# Gastrotropin nanobody: interface replacements, trial by trial

## The starting design

The target is gastrotropin isoform X1 from Anatidae, the family of ducks, geese and swans. Gastrotropin is a small intracellular protein that binds bile acids in the gut.

Target sequence: MKLLQEPCLQLCQSVSQGNSRWIQRMICGLKEIRCVAILHYQPHLQGNMAFTGKYEFESDENYDDFVKAIGLPSEKVEMGRNCKIVTEVVQNGNDFTWTQHFPGGRTTTNTFTIGKEADMETMGGKKFKATVKMEGGKVVADFPNYHHTAEIAGGKLVELSTASGVTYKRTSKKIA

The binder is a nanobody, a single antibody domain that reaches its target mostly through three loops, CDR1, CDR2 and CDR3. Residues of both chains are numbered sequentially along the sequences shown.

Starting binder sequence: EVQLVESGGGLVQAGGSLRLSCVASGITFDNYMQAWYRQPPGNERDWVATIEGDTTSYADSVKGRFTVSRDNAKNTLYLQMNSLEPEDTATYYCWDFFDIIWGQGTLVTVSS

The structures and the changes in binding described here were all computed by a structure prediction model; nothing was measured.

In the starting model, the nanobody sat over a patch with two characters. One side was apolar, made of the target's Ile70, Leu72, Pro73, Phe128 and Tyr146. The other was charged, with Lys76, Lys126 and Glu75. In CDR1, the binder's Asp30 formed a salt bridge with Lys126, and the backbone of Thr28 hydrogen-bonded to the same lysine. In CDR2, Glu52 paired with Lys76 and Ser57 hydrogen-bonded to Glu75. CDR3 supplied most of the apolar contact through Trp95, Phe97, Phe98 and Ile100. From the framework, Tyr37 hydrogen-bonded to the backbone of Gly71, Trp47 lay against Pro73 and Glu75, and Trp102 touched Gly71.

Each trial below was compared with the template, meaning the best design up to that point.

## Trial 1: Y32L and E52I

Following Y32L and E52I, the binder was predicted to bind the target much less tightly, so the template stayed as it was. In the template, Tyr32 of CDR1 rested on the target's Thr122, Gly124 and Lys126, while Glu52 of CDR2 held Lys76 through a salt bridge. The variant's interface was not modelled reliably enough to read any new contacts. A likely factor is that isoleucine has no charge to offer Lys76, but the two replacements were not separated.

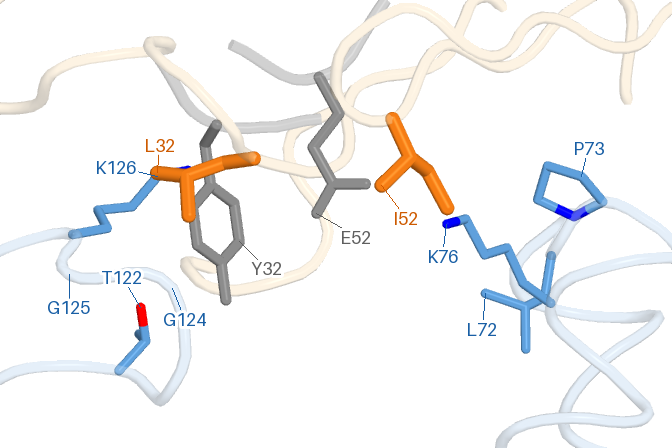
Close-up of Y32L and E52I, with the old side chains gray, the new ones orange and the target's residues blue, including Lys76, Thr122 and Lys126. Each close-up shows one of several predicted models, with close polar atoms joined by dashes; the text goes by what most predictions agree on, which may be fewer bonds.

## Trial 2: N31D, M33L and T55S

The change was N31D, M33L and T55S, and its predicted effect on the binder's hold on the target was tighter. All three replacements entered the template. Met33 of CDR1 had lain against the target's Pro73 and Lys76; Leu33 kept only the contact with Lys76. Positions 31 in CDR1 and 55 in CDR2 had no steady target contact before or after. The contacts therefore do not explain the gain, and it cannot be assigned to any one replacement.

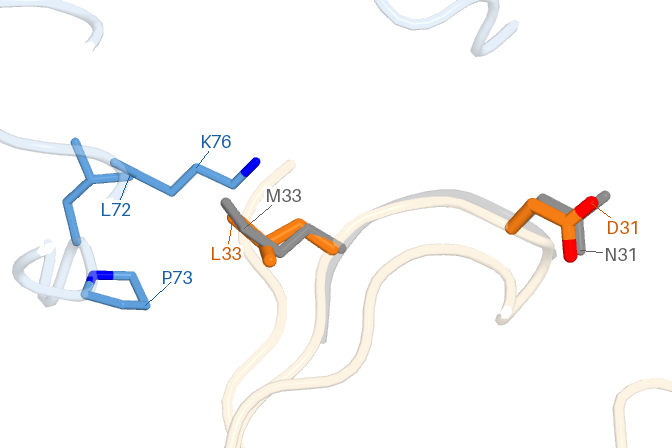
Close-up of M33L and N31D, with the target's Leu72, Pro73 and Lys76.

## Trial 3: Y32D and D99Y

The variant with Y32D and D99Y was scored, and the predicted verdict was beneficial. Both replacements joined the template. Tyr32 had spread over the target's Thr122, Gly124 and Lys126, whereas Asp32 touched only Lys126. In CDR3, Tyr99 added contact with Lys126 and kept the backbone hydrogen bond to Asn145 that Asp99 had made. Nearby, Asp30 now also packed against Lys126, and Trp47 against Glu75. One reading is that an acid at 32 and an aromatic ring at 99 both suit the long, positively charged Lys126, though the pair was tested only together.

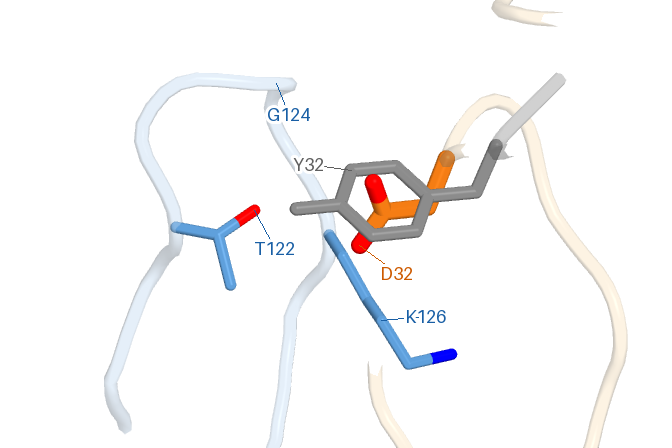
Close-up of Y32D, with the target's Thr122, Gly124 and Lys126.

## Trial 4: D30L and F97I

With D30L and F97I in place, the binder was predicted to bind the target less tightly, and the template was kept. Asp30 had both packed against Lys126 and formed a salt bridge with it. Leu30 lay on Gly125 and Lys126 but could not form that bridge. In CDR3, Phe97 had packed on the target's Leu72, while Ile97 only grazed it. Asp32 picked up a salt bridge with Lys126 and Asp31 a contact with Gly124, but Tyr99 lost its packing on Lys126. The missing charge at 30 probably contributed, and the weaker contact at 97 may have too.

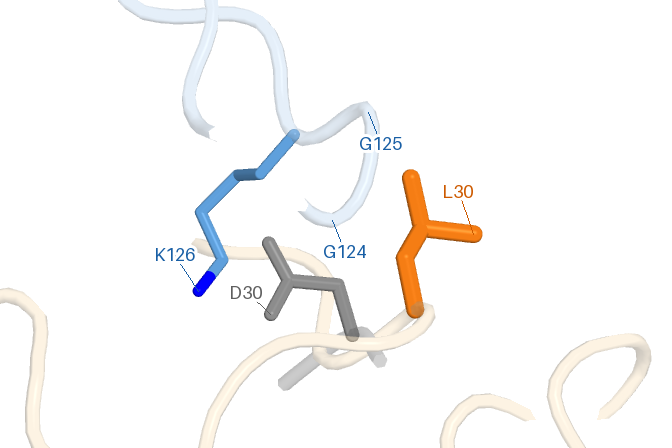
Close-up of D30L, with the target's Gly124, Gly125 and Lys126.

## Trial 5: D32Q, F98I and I100T

The change was D32Q, F98I and I100T. Its predicted effect on the hold was much looser, and none of the three was carried forward. In the template, Asp32 sat against the target's Lys126. In CDR3, Phe98 covered Thr122, Lys126 and Phe128, and Ile100 lay on Ile70 and Tyr146. The variant gave no dependable pose, so its own contacts are unknown. The replacements removed a charge, an aromatic ring and an apolar side chain, which plausibly weakened the interface between them, but their shares cannot be told apart.

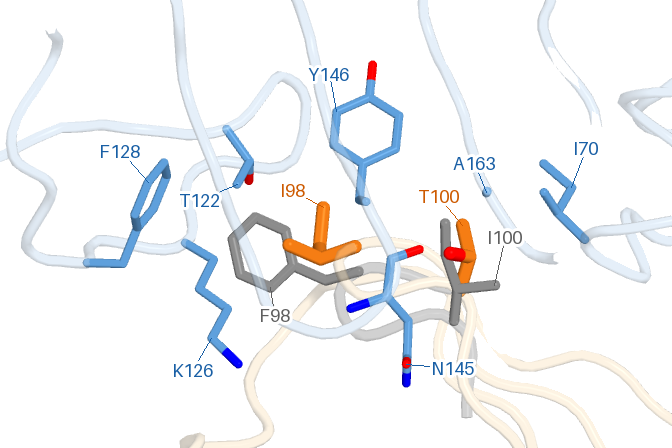
Close-up of I100T and F98I, with target residues including Ile70, Thr122, Phe128 and Tyr146.

## Trial 6: W95F and Y99K

The variant with W95F and Y99K was scored, and the predicted verdict was strongly detrimental. The template did not change. Trp95 of CDR3 had packed across the target's Ile70, Gly71, Leu72 and Pro73, and its side chain had hydrogen-bonded to the backbone of Ile70. Tyr99 had packed on Lys126. The new interface could not be placed with confidence. Phenylalanine cannot make tryptophan's side-chain hydrogen bond, which may be part of the reason, but the lysine introduced at 99 came in at the same time.

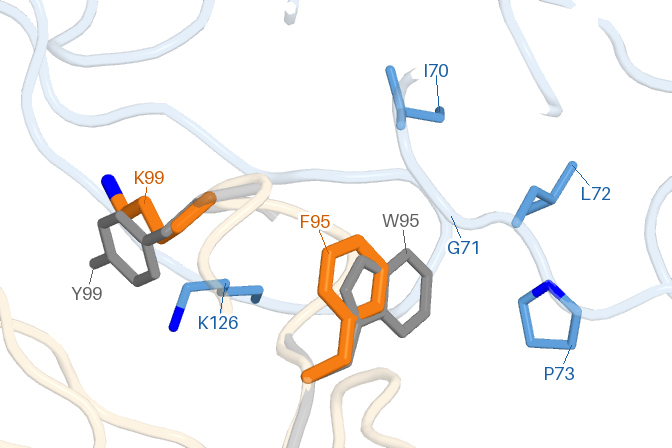
Close-up of W95F and Y99K, with the variant laid onto the earlier design's pose and target residues including Ile70, Leu72, Pro73 and Lys126.

## Trial 7: S57G and F98V

Once S57G and F98V were made, the binder was predicted to bind the target less tightly, so the template stood. Ser57 of CDR2 had hydrogen-bonded to the target's Glu75; Gly57 merely brushed it. Phe98 had covered Thr122, Lys126 and Phe128, and Val98 kept only Lys126. Both new side chains are smaller and covered less of the target, which probably accounts for some of the loss.

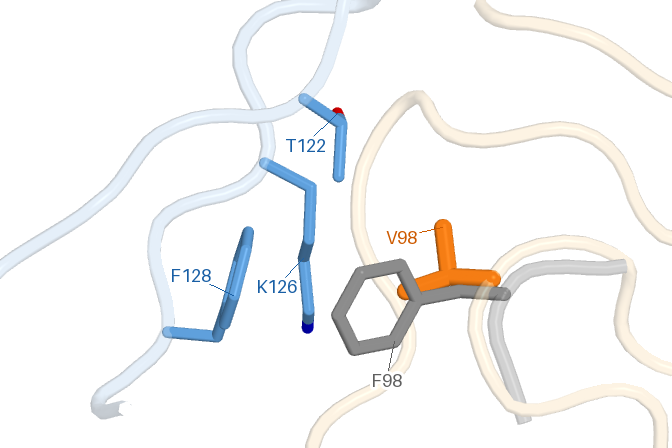
Close-up of F98V, with the target's Thr122, Lys126 and Phe128.

## Trial 8: F29L and F97L

The change was F29L and F97L, with a predicted effect on the hold of tighter. Both replacements were taken into the template. Phe29 of CDR1 had no steady contact, while Leu29 lightly touched the target's Lys126. Leu97 kept the packing on Leu72 that Phe97 had made, and Leu33 regained a contact with Pro73. Leucine is a natural apolar partner for Leu72, but these modest shifts explain the gain only in part.

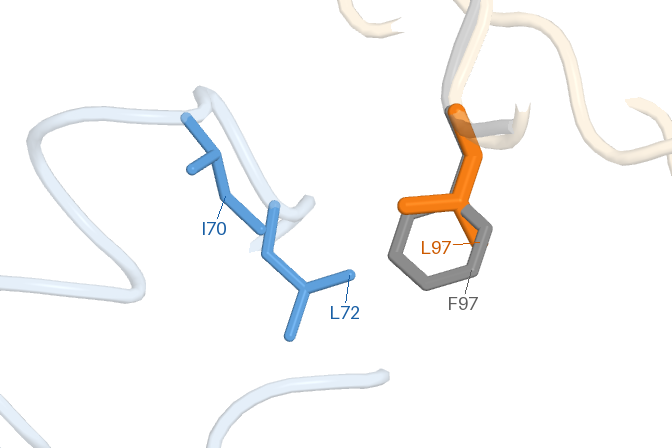
Close-up of F97L, with the target's Ile70 and Leu72.

## Trial 9: L97Y and I100R

The variant with L97Y and I100R was scored, and the predicted verdict was detrimental by a wide margin. The template was left alone. Tyr97 still lay on the target's Leu72, and Arg100 still lay on Ile70 and Tyr146, as Ile100 had. The only listed loss was Leu33's contact with Pro73. Contacts alone do not account for so large a drop. Arginine's charge against the apolar Ile70 is a possible cause, though L97Y was not tested separately.

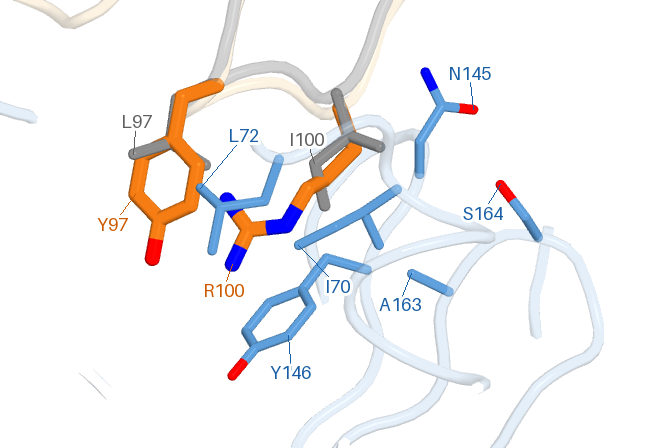
Close-up of I100R and L97Y, with target residues including Ile70, Leu72 and Tyr146.

## Trial 10: D31N and D32Y

Following D31N and D32Y, the binder was predicted to bind the target less tightly, and neither replacement was kept. Asp31 had lightly touched the target's Gly124, Gly125 and Lys126, but Asn31 had no steady contact. Tyr32 packed on Gly124 as well as Lys126, a wider contact than Asp32 had made. The extra contact apparently did not make up for losing the acid at 32 beside Lys126, although the change at 31 may also have mattered.

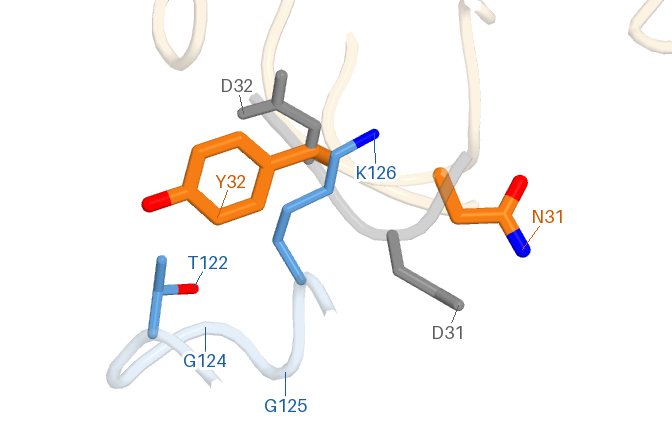
Close-up of D32Y and D31N, with the target's Thr122, Gly124, Gly125 and Lys126.

## Trial 11: T28D, L29F and Y99D

The change was T28D, L29F and Y99D, and the predicted effect on the hold was looser. The template remained in place. Thr28 had hydrogen-bonded to the target's Lys126 through both backbone and side chain; Asp28 kept only the backbone bond. Phe29 grazed Lys126 much as Leu29 had. Asp99 retained the backbone bond to Asn145 but lost Tyr99's packing on Lys126. The loss of that aromatic contact is a reasonable suspect, but three residues had moved at once.

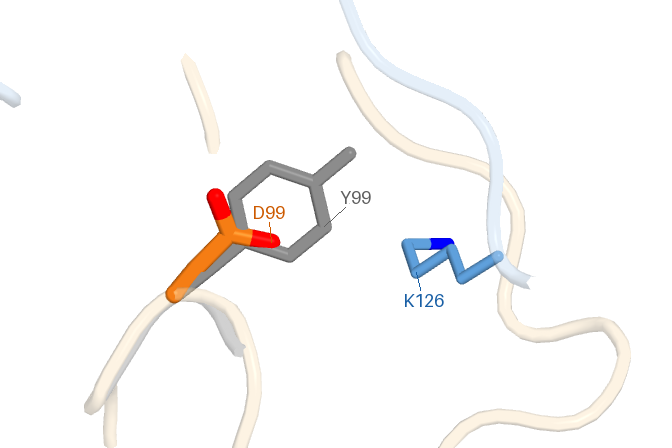
Close-up of Y99D, with the target's Lys126.

## Trial 12: L29V, T50E and Y99D

The variant with L29V, T50E and Y99D was scored, and the predicted verdict was detrimental. All three replacements were dropped. Val29 lost the light touch on the target's Lys126, and Asp99 again gave up the packing there. In CDR2, Thr50 had only brushed Pro73; Glu50 packed on it, but placed its negative charge close to that of Glu75. Losing the ring at 99 may have contributed here too, while the effect of T50E on its own remains unknown.

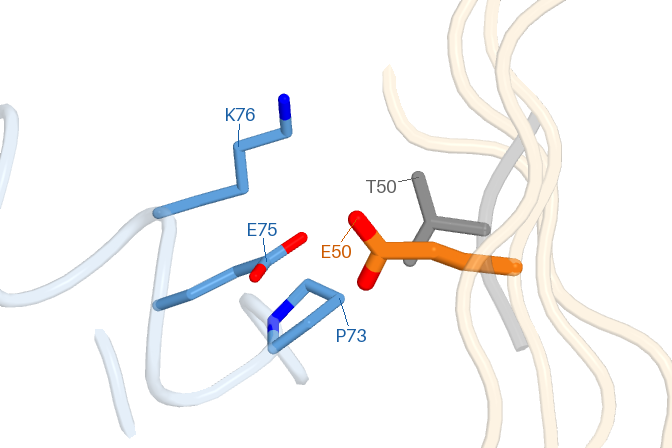
Close-up of T50E, with the target's Pro73, Glu75 and Lys76.

## Trial 13: L29M and D32Y

With L29M and D32Y, the binder was predicted to bind the target less tightly, and the template carried on unchanged. Met29 had no steady contact, where Leu29 had touched Lys126. Tyr32 covered the target's Thr122, Gly124 and Lys126, far more than Asp32 had. As contact grew at 32 while predicted binding fell, the missing negative charge beside Lys126 is a likely factor, with some uncertainty left by L29M.

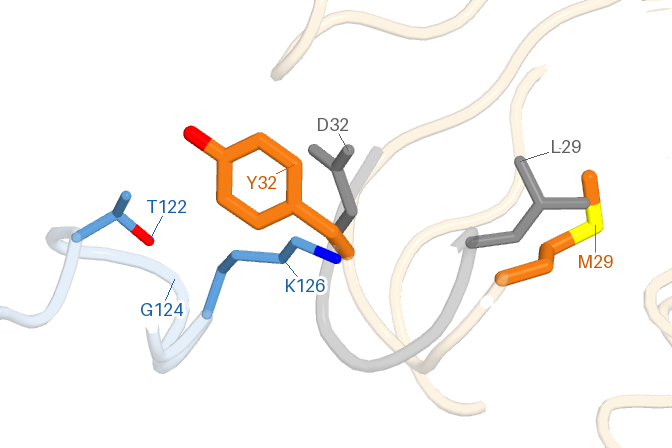
Close-up of D32Y and L29M, with the target's Thr122, Gly124 and Lys126.

## Trial 14: D31A and T50D

The change was D31A and T50D, and its predicted effect on the hold was tighter. Both became part of the template. Asp31 had only grazed the target's Gly124, Gly125 and Lys126, while Ala31 packed on Gly125 and Lys126. Asp50 packed on Pro73, which Thr50 had barely reached, though it too brought a negative charge near Glu75. The firmer contacts at both positions may have outweighed that like charge, but the pair does not show which replacement helped.

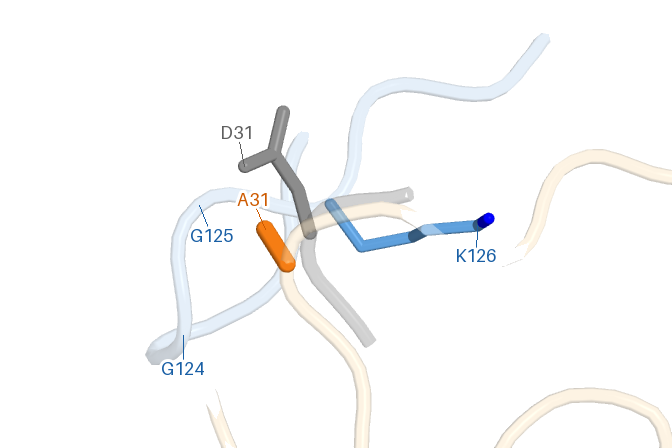
Close-up of D31A, with the target's Gly124, Gly125 and Lys126.

## Trial 15: A31S and D32N

The variant with A31S and D32N was scored, and the predicted verdict was detrimental. The template was retained. Ser31 only skimmed the target's Gly124 and Gly125, losing the packing of Ala31. Asn32 touched Lys126 as lightly as Asp32 had, but without a charge. The side-chain hydrogen bond from Thr28 to Lys126 also disappeared. Weaker attraction to Lys126 probably played a part, though the two replacements cannot be separated.

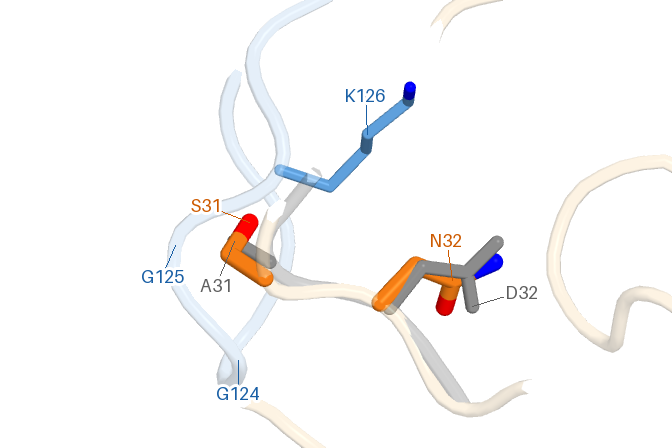
Close-up of A31S and D32N, with the target's Gly124, Gly125 and Lys126.

## Trial 16: A31H and E52Q

After A31H and E52Q, the binder was predicted to bind the target less tightly, and the template held. His31 made only slight contact with the target's Gly124, Gly125 and Lys126. Gln52 replaced the salt bridge to Lys76 with a hydrogen bond. Asp32 packed more closely on Lys126, but Thr28 lost its side-chain hydrogen bond there. A neutral glutamine likely holds a lysine less firmly than glutamate does, although the bulkier histidine may have contributed.

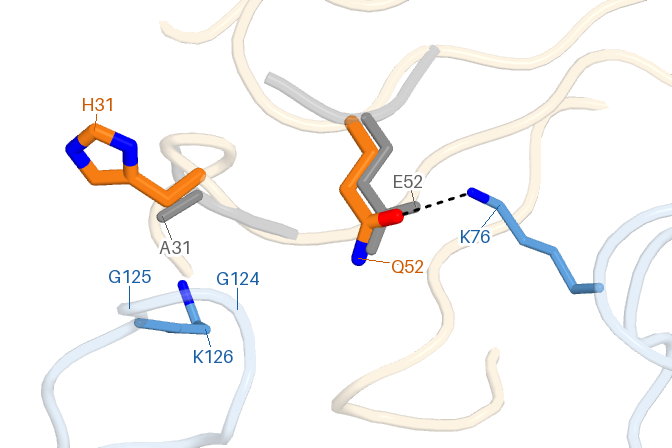
Close-up of A31H and E52Q, with the target's Lys76, Gly124, Gly125 and Lys126.

## Trial 17: S57K and F98T

The change was S57K and F98T, with a predicted effect on the hold of much looser. Neither replacement was adopted. Lys57 packed on the target's Glu75 and formed a salt bridge with it, where Ser57 had only brushed it. Thr98 kept contact with Lys126 but lost Thr122 and Phe128. Trp47 no longer packed on Glu75, and Thr28 lost its side-chain bond to Lys126. The new salt bridge evidently did not compensate, perhaps because small, polar threonine cannot replace the apolar surface of Phe98.

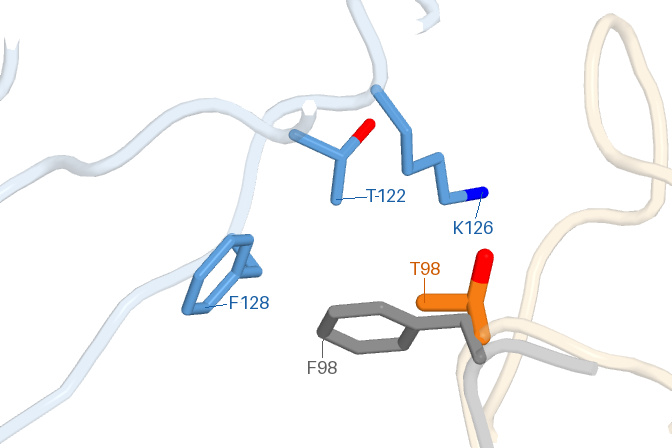
Close-up of F98T, with the target's Thr122, Lys126 and Phe128.

## The best design

The overall best was the variant from trial 14. Relative to the start it carried F29L, N31A, Y32D, M33L, T50D, T55S, F97L and D99Y, and it was predicted to bind far more tightly.

Final binder sequence: EVQLVESGGGLVQAGGSLRLSCVASGITLDADLQAWYRQPPGNERDWVADIEGDSTSYADSVKGRFTVSRDNAKNTLYLQMNSLEPEDTATYYCWDLFYIIWGQGTLVTVSS

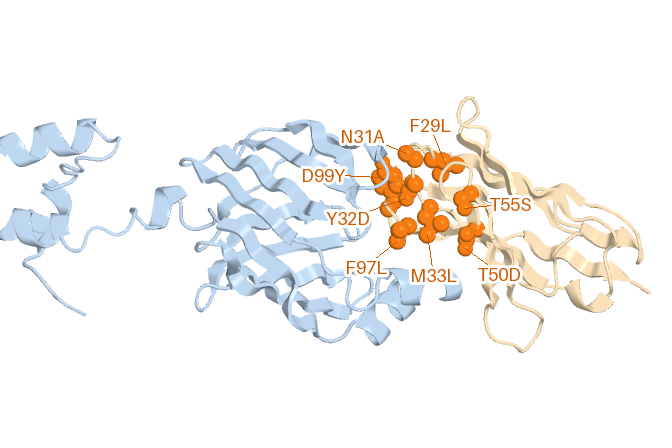
The whole final complex, with the target pale blue, the binder pale orange and the side chains that differ from the start shown as orange spheres.

## What this target wants from a binder

The predictions favor a binder that pairs acids with the target's two lysines and covers its apolar patch with CDR3. Glu52 faces Lys76, and both neutral substitutes, isoleucine and glutamine, came in variants predicted to be weaker. Asp30 and Asp32 face Lys126. Replacing Asp30 with leucine, or Asp32 with glutamine, asparagine or tyrosine, always accompanied a predicted loss, even where tyrosine made more contact.

In CDR3, Trp95, Phe98 and Ile100 are best kept. Isoleucine, valine and threonine at 98 all came with losses, as did threonine and arginine at 100 and phenylalanine at 95. Leucine looks suitable at 97, facing Leu72. Tyrosine is favored at 99, where lysine and a return to aspartate both fared worse.

Small alanine at 31 did better than serine or histidine in the variants tested. Leucine at 29 was favored over phenylalanine, valine and methionine, though its contact is slight. At 57, serine is the safer choice than glycine or lysine. Position 50 is unsettled: aspartate came with a gain and glutamate with a loss, yet both sat near Glu75.

What to avoid, then, is neutralizing the acids that face the lysines, shrinking Phe98, or placing a charge at 100. Every trial combined replacements, so these preferences remain inferences about positions, and single replacements would be needed to confirm them.